# Antibody Fv edits against an Enterococcus epimerase/dehydratase

Target, an NAD-dependent epimerase/dehydratase family protein from Enterococcus: MNKRVVIFGGSGFVGQSIAKQLATAEYQVISISRSGKPKQVEPWMEQVTWVRADVFTPTDWQEHVKSGDVLIDAIGLLVENKAKQLTYQRYHYELVKLMVASLGSSQPDLFIYVSAAHGLPFHQGYLYWKKQAEAFLEKQSFPVAFIKPSLLYGEGRKYSRAMARMILFSKKLPIIQQALTPIKPQPVEKVGVAVQQAIKQSLKGDRYES

Starting Fv, numbered sequentially along each chain: VH: EVQLVESGGGLVQPGKSLKLSCEASGFTFSDYNMHWVRQAPGRGLESVAYIFKRSTKIKYADAVKGRFTVSRDNAKNLLFLQMNILKSEDTAMYYCARQPGRRLYWGQGTMVTVSS VL: DIQMTQSPSSLPASLGDRVTINCQASQDIYGRVNWYQQKPGKAPKLLIYYANKLEDGVPSRFSGSGSGRDSSFTISSLESEDIGSYYCQQGSELPLTFGPGTKLEIK

In silico complex, binder last:
């Protein structure tokens, strides 16, 4: 019996990298996202259970989460829009609290939170609210792991590729290099690999096949 | 039969050290978070320390930080509490507890009395 | 840390009485409350977990409820063996914390 993994936001940019990596590694992958199955279908997606649900409405998704699951929060907000209630506090912190509260008496074997390696220029609160989520998760009775990527780029996010190139070019300018030193652009595929490694390390010695 | 048996308590003078042990049996010790909880005579229950099942995550109550050290030996099914620089306020029954989920199952306790 | 309060602190009651003990947390604990009985000279024993779930081997006269910050524990008909102290404990966040206790006595 393959280990169950539930990805919140599995249809998003980061979520798809994680879902692809784990599905091809024979995990039983369930994705919970507002849009459900991605519009641009690829072969590996047929191995994933795509649940269309509003993550802020736990009754939409609670039946798909069971004790012993690995849970992955891949939901993130890059740019705020306060008028639409798109805030770092709501998406990075309050949502995690809601997810944990909605587990009832169930306990995951591991909760993986996709955090961040650094803040974003002119986007105050991005890192702060991710750090608050980390502190909250550290108080839980189940194991947690944090994946802390820098600026991610990949085929599904052309703005991120352009931004990564601009940052690398700007780092060649002496005055700007210091401000950009902590930002290290990386391909989104590395997140999927890091998540799989965290699962293997956390479940070392556990039986996860039947 | 699940059992937790504490030992190592006794009468000790202030400023001295004492090491408590808890021997676990009847369950897979390495699968559970473990706790030390104490109860001063006539008082309520107070968390002292906890240690995670498969990690080195450890936390102490403020009153014992820097003086007490919790550890575990998963191969021998033992939980330990090293208590240094003991104070009269540390006088209590010390319980070893197993945490499945979010609840506790208790040993019978070992009494520590710190008195001049 | 999540602070727990508990009332009453002492509860004299007669055999056969319905007894209720209340517990409140300093923040929402989402039904993650447990109840322990401690008889004199003995270790605490789990009776109720996750607000209202009865531990195996515990008599059905014991029950519990809870939502948000508030929880209660009830003995439907008090028996002489129920003498002791009762503690609530929140399981929502580490460190696990306890109410101050309720000493239950027979009149």
């Amino acid at each position: 019996m393959n280990k169950r993994v539930v990805i919140f936001g599995g249809s998003g940019f980061v979520g798809q990298s994680i879902a692809k990596q784990l599905a091809t590694a024979e995990y039983q992958v369930i994705s919970i996202s507002r849009s459900g199955k991605p519009k641009q279908v690829e072969p590996w997606m047929e191995q994933v259970t795509w649940v269309r649900a509003d993550v802020f409405t736990p009754t939409d998704w609670q039946e798909h989460v069971k004790s012993g699951d690995v849970l992955i929060d891949a939901i993130g907000l890059l740019v705020e829009n306060k008028a639409k209630q798109l805030t770092y506090q709501r998406y990075h912190y309050e949502l995690v609290k809601l997810m944990v509260a909605s587990l009832g008496s169930s306990q995951p074997d591991l909760f993986i939170y996709v955090s961040a390696a650094h803040g974003l220029p002119f986007h105050q609160g991005y890192l702060y609210w991710k750090k608050q989520a980390e502190a909250f998760l550290e108080k839980q009775s189940f194991p947690v792991a944090f994946i802390k990527p820098s600026l991610l780029y990949g085929e599904g996010r052309k703005y991120s590729r352009a931004m990564a190139r601009m940052i690398l070019f700007s780092k060649k300018l002496p005055i700007i290099q210091q401000a950009l030193t902590p930002i290290k652009p990386q391909p989104v595929e590395k997140v999927g690999v890091a998540v799989q490694q965290a699962i293997k390390q956390s479940l070392k010695g556990d039986r996860y096949e039947s | 039969e699940v059992q937790l048996v504490e030992s190592g308590g006794g009468l000790v003078q202030p400023g001295k050290s004492l090491k408590l042990s808890c021997e676990a049996s009847g369950f897979t010790f390495s699968d559970y978070n473990m706790h030390w909880v104490r109860q001063a005579p006539g008082r309520g229950l107070e968390s002292v320390a906890y240690i995670f099942k498969r990690s080195t995550k450890i936390k102490y109550a403020d009153a014992v930080k820097g003086r007490f050290t919790v550890s575990r030996d998963n191969a021998k099914n033992l939980l330990f509490l090293q208590m240094n620089i003991l104070k009269s306020e540390d006088t209590a029954m010390y319980y070893c507890a197993r945490q499945p989920g979010r609840r506790l199952y208790w040993g019978q306790g070992t009494m520590v009395t710190v008195s001049s | 840390d999540i602070q727990m309060t508990q009332s009453p602190s002492s509860l004299p009651a007669s055999l056969g009485d319905r007894v209720t003990i209340n517990c409140q947390a300093s923040q929402d604990i989402y039904g993650r409350v447990n109840w322990y009985q401690q008889k004199p000279g003995k270790a605490p024993k789990l009776l109720i977990y996750y607000a209202n779930k009865l531990e195996d081997g515990v008599p059905s006269r014991f029950s519990g409820s809870g939502s948000g910050r508030d929880s209660s524990f009830t003995i439907s008909s008090l028996e002489s063996e129920d003498i002791g102290s009762y503690y609530c404990q929140q399981g929502s966040e580490l460190p696990l914390t306890f109410g101050p206790g309720t000493k239950l006595e027979i009149k």

Nothing was assayed; all structures and effects on binding were predicted by a model.

## 1. Heavy-chain F52L and light-chain E93D

Heavy-chain F52L with light-chain E93D left the predicted hold on the target far looser than that of the template, the starting Fv. F52 in CDR-H2 had rested on target S141, and E93 in CDR-L3 had formed a salt bridge with target K139. Both side chains became smaller, but without a reliable pose neither could be blamed.

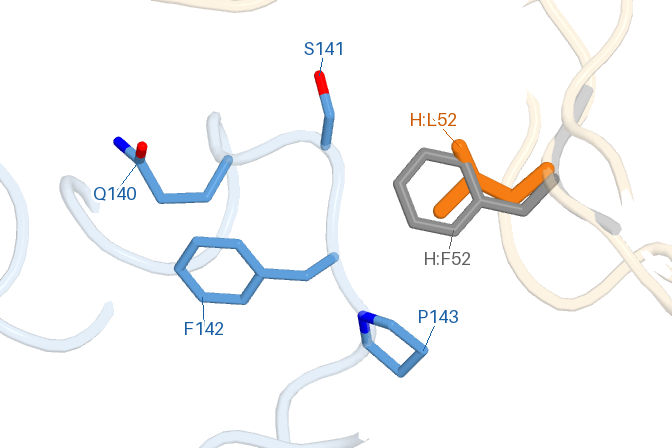
Heavy-chain F52L laid onto the earlier pose near target Q140–P143, with the old side chain gray, the new orange and target residues blue. In every panel, a dashed line is a polar contact in that particular model; the text follows the consensus of the predictions, so the two can differ.

## 2. Heavy-chain F52G and light-chain L94P

In this binder, heavy-chain F52G with light-chain L94P sharply reduced predicted binding. L94 in CDR-L3 had lain against target K139, Q140 and S141, with a backbone-to-backbone hydrogen bond to K139. No dependable pose emerged. Proline may have distorted that backbone pairing, though glycine also removed the F52 ring.

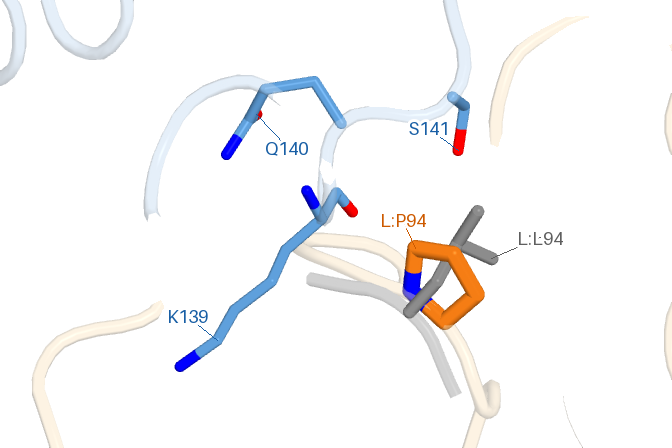
Light-chain L94P laid onto the earlier pose beside target K139, Q140 and S141.

## 3. Heavy-chain R102L and light-chain L94R

For heavy-chain R102L with light-chain L94R, predicted affinity fell far below the template's. R102 in CDR-H3 had leaned on target Q107. The variant could not be placed reliably, perhaps because R94 brought a positive charge near target K139.

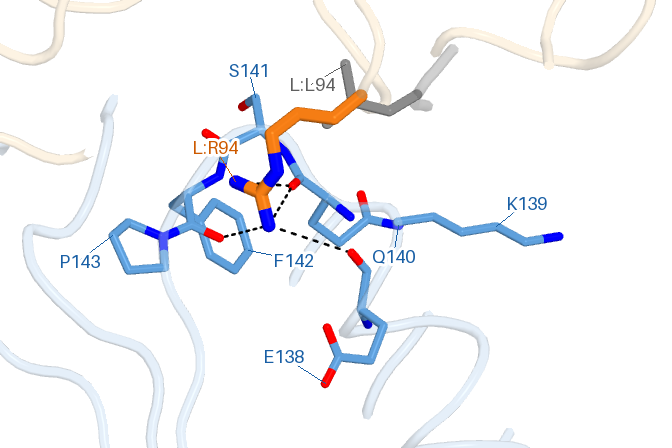
Light-chain L94R with target E138–P143.

## 4. Heavy-chain N33S and light-chain L94F

Heavy-chain N33S with light-chain L94F left the modelled grip much weaker. N33 in CDR-H1 had hydrogen-bonded to the backbone of target S141. The new pose was uncertain: serine may have fallen short, or phenylalanine, though hydrophobic like leucine, may have been too bulky.

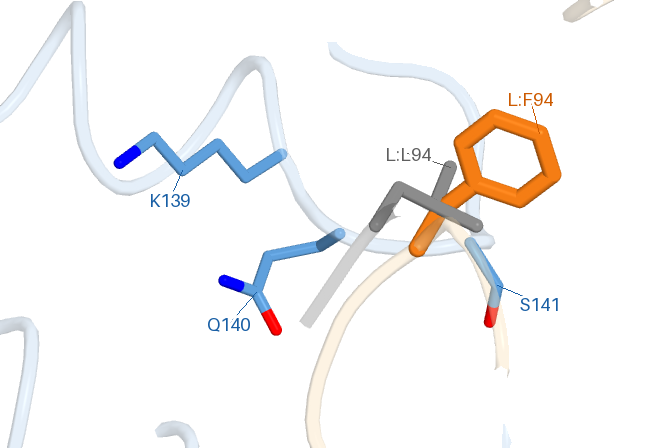
Light-chain L94F beside target K139, Q140 and S141.

## 5. Heavy-chain K57H and light-chain Y50N

Heavy-chain K57H with light-chain Y50N reduced predicted binding. K57 in CDR-H2 had held target E138 through a salt bridge and a backbone hydrogen bond. The largely neutral histidine instead bonded to the backbones of target Q140 and F142 and lay against F142 and P143. Light-chain Y50 in CDR-L2 had covered target G104 and S105, whereas asparagine found no lasting contact. The pose also shifted, so the lost charge pair was only one possible cause.

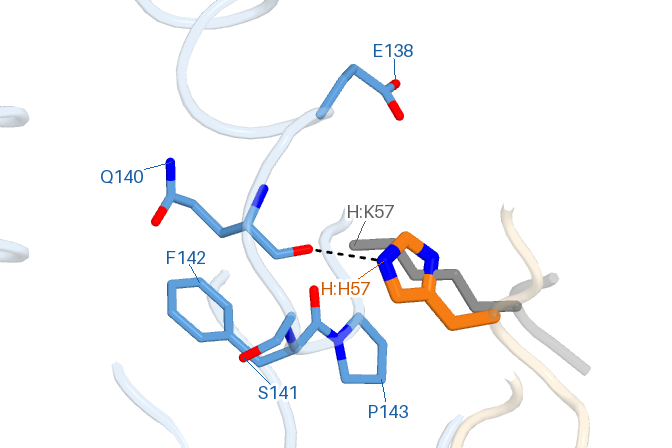
Heavy-chain K57H near target E138 and Q140–P143, with the old binder laid onto the new pose.

## 6. Heavy-chain N33G and light-chain L94R

For heavy-chain N33G with light-chain L94R, computed affinity declined steeply. Glycine had no side chain to bond with target S141, and no trustworthy pose was found. L94R had now fared badly with different partners, which cast suspicion on it.

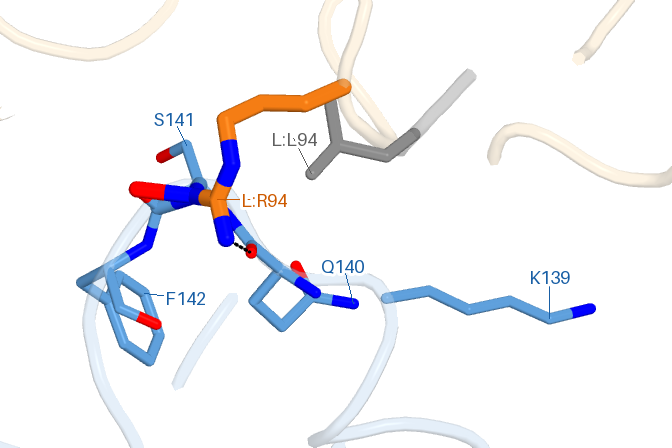
Light-chain L94R beside target K139–F142.

## 7. Heavy-chain R102T

Heavy-chain R102T tightened the predicted hold. Where arginine had pressed against target Q107, threonine only grazed it, so the contacts did not explain the gain. Shedding a long, flexible, charged side chain that formed no salt bridge with the target may have helped. This variant became the template.

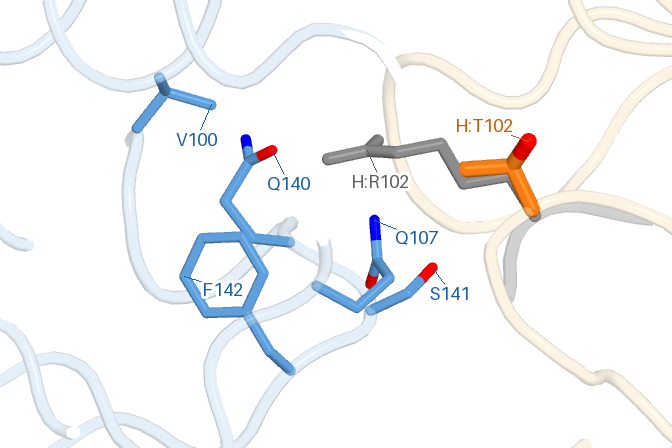
Heavy-chain R102T with target V100, Q107 and Q140–F142.

## 8. Light-chain R32N and L94R

In this binder, light-chain R32N with L94R greatly reduced expected binding. R32 in CDR-L1 had hydrogen-bonded to the backbones of target V100 and G104 and rested on A101. Asparagine was probably too short for those bonds, but the pose was unresolved and L94R again confounded the result.

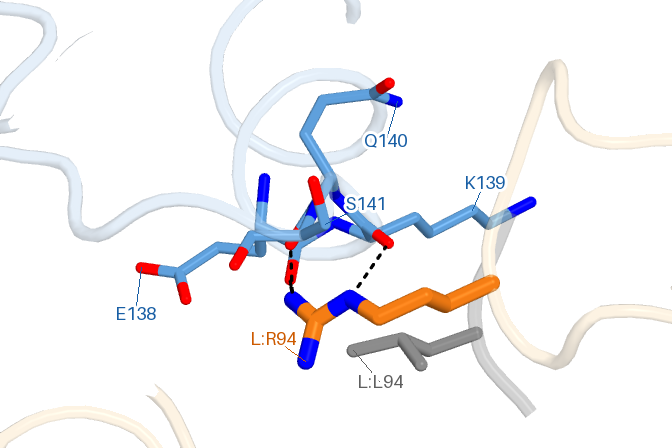
Light-chain L94R beside target E138–S141.

## 9. Light-chain E93G and L94F

For light-chain E93G with L94F, predicted affinity dropped far below the template's, with no credible pose. Both original residues had engaged target K139. Every replacement of L94 had accompanied a large decline, suggesting that leucine's size and shape suited this spot, although it was never edited alone.

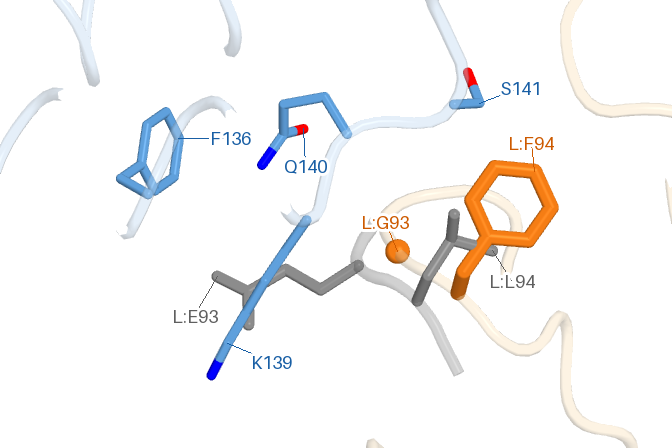
Light-chain L94F and E93G with target F136 and K139–S141.

## 10. Light-chain R32M and L96Y

Light-chain R32M with L96Y made the modelled hold tighter. Methionine gave up arginine's backbone hydrogen bonds but stayed on target A101, a small nonpolar helix residue plausibly suited to an uncharged partner. In CDR-L3, L96 had made no persistent contact, and Y96 just brushed target S141.

The pose shifted: heavy-chain Y50 replaced heavy-chain N33 in bonding to the target S141 backbone, and heavy-chain F52 moved from S141 to P143. Neither edit could be credited alone, and both entered the template.

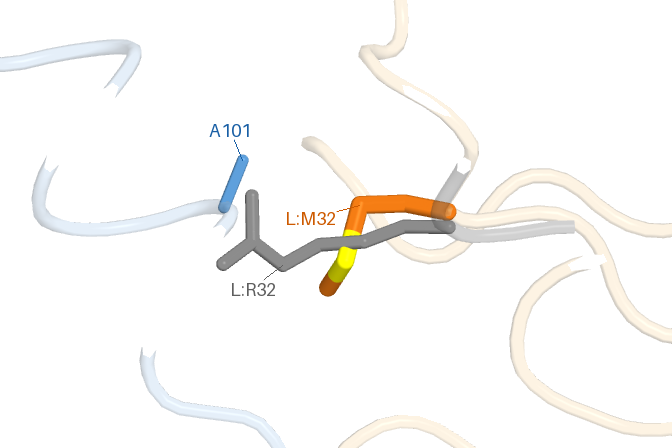
Light-chain R32M beside target A101, with the old binder laid onto the new pose.

## 11. Heavy-chain F52Y and light-chain S92F

Heavy-chain F52Y with light-chain S92F boosted predicted binding. Y52 kept its ring on target P143 but left F142. In CDR-L3, F92 retained serine's backbone hydrogen bond to target Q140 and added packing against K97, A101 and F136. Light-chain Y30 also reached target L98, while heavy-chain R54 lost a salt bridge to target D109 and light-chain E93 left F136.

Covering the nonpolar helix surface with a ring seemed the likelier source of the gain, though this was not isolated. Both edits joined the template.

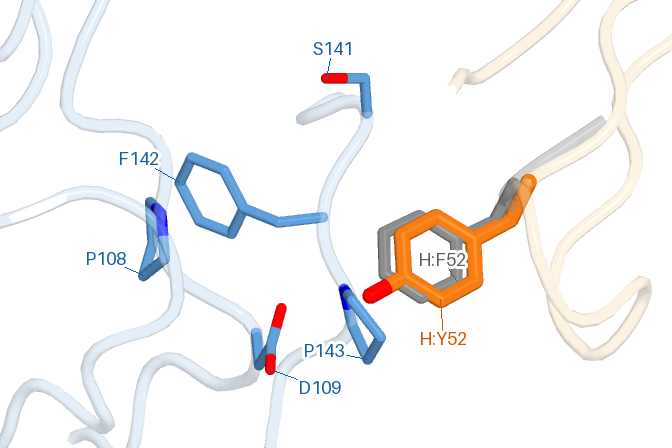
Heavy-chain F52Y with target P108, D109 and S141–P143.

## 12. Light-chain M32V and E93A

For light-chain M32V with E93A, predicted affinity stayed near the template's. Valine still sat on target A101. Alanine lost the salt bridge to target K139, only skimming K139 and Q140, and heavy-chain K59 lost its bond to the target E138 backbone. The salt bridge thus appeared dispensable here, unless valine compensated. The template was kept.

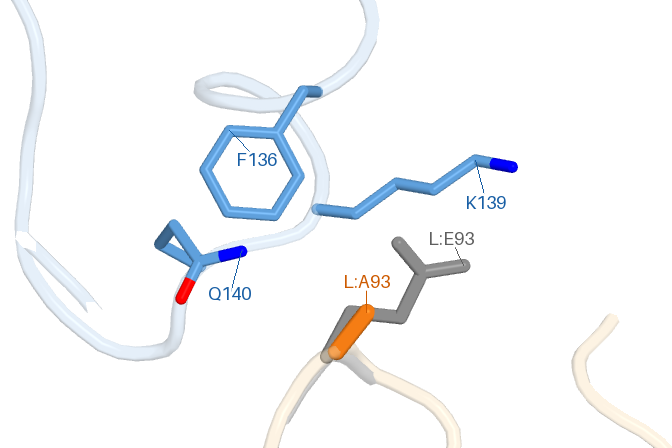
Light-chain E93A beside target F136, K139 and Q140.

## 13. Heavy-chain R54F and light-chain Y30N

Heavy-chain R54F with light-chain Y30N loosened the predicted hold. R54 in CDR-H2 had rested on target D206, and phenylalanine touched both D206 and R207. Y30 in CDR-L1 had spanned target K97, L98 and A101, but asparagine reached only A101, and light-chain F92 lost A101. Reduced coverage of this helix was a plausible cause, though R54F may have contributed.

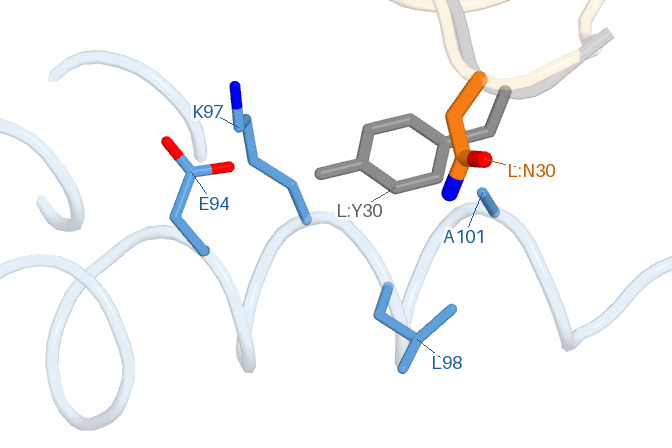
Light-chain Y30N beside target E94, K97, L98 and A101.

## 14. Light-chain Y30F and Y50G

In this binder, light-chain Y30F with Y50G did not appreciably alter predicted binding. F30 preserved the contacts with target K97, L98 and A101, suggesting that the ring mattered more than the hydroxyl. G50 gave up tyrosine's contact with target G104 at no evident cost. The template stood.

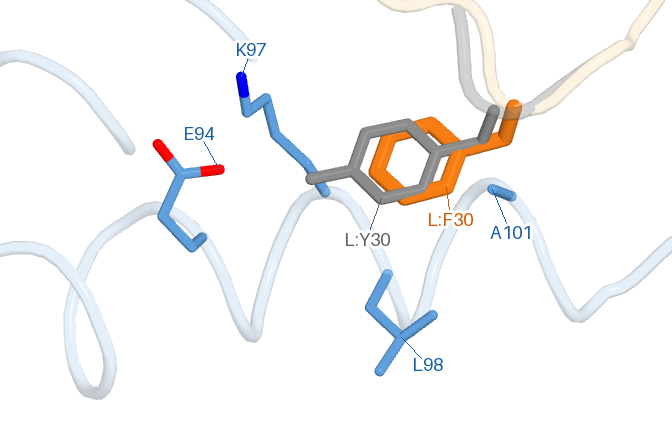
Light-chain Y30F beside target E94, K97, L98 and A101.

## 15. Heavy-chain R54G

For heavy-chain R54G, computed affinity showed no real departure from the template. Glycine left target D206 and made only glancing contact with E209, so arginine apparently contributed little. The edit was not carried forward.

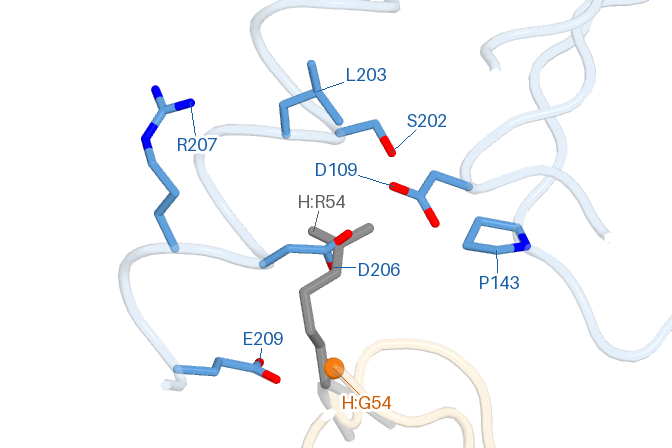
Heavy-chain R54G with nearby target residues, including D206, R207 and E209.

## The best design and what the target wants

Variant 11 was best overall, with a confidently modelled interface and far better predicted binding than the start. It carried heavy-chain F52Y and R102T and light-chain R32M, S92F and L96Y.

Final sequence: VH: EVQLVESGGGLVQPGKSLKLSCEASGFTFSDYNMHWVRQAPGRGLESVAYIYKRSTKIKYADAVKGRFTVSRDNAKNLLFLQMNILKSEDTAMYYCARQPGTRLYWGQGTMVTVSS VL: DIQMTQSPSSLPASLGDRVTINCQASQDIYGMVNWYQQKPGKAPKLLIYYANKLEDGVPSRFSGSGSGRDSSFTISSLESEDIGSYYCQQGFELPYTFGPGTKLEIK

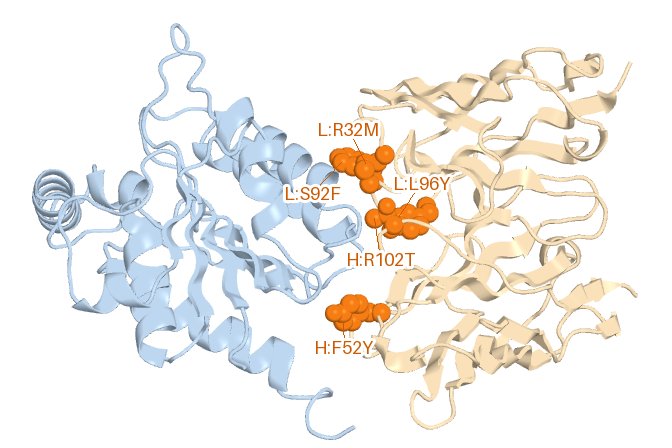
The final complex, with the target pale blue, the binder pale orange and side chains differing from the start as orange spheres.

Along target E138–P143, the predictions favored leucine at light-chain 94, its backbone paired with K139. Heavy-chain Y50, K57, K59 and Q99 supplied hydrogen bonds to this stretch, and an aromatic ring at heavy-chain 52 lay on P143. On the helix bearing target K97, L98 and A101, they favored aromatic rings at light-chain 30 and 92 and a nonpolar methionine or valine at light-chain 32. Near target Q107, threonine was preferred to arginine at heavy-chain 102.

Heavy-chain 54 tolerated glycine and, in paired edits, light-chain 50 and 93 tolerated glycine and alanine respectively. The predictions argued most consistently against proline, arginine or phenylalanine at light-chain 94. More tentatively, they disfavored losing the ring at light-chain 30 or heavy-chain 52, or placing histidine at heavy-chain 57. All these cautions came from paired edits.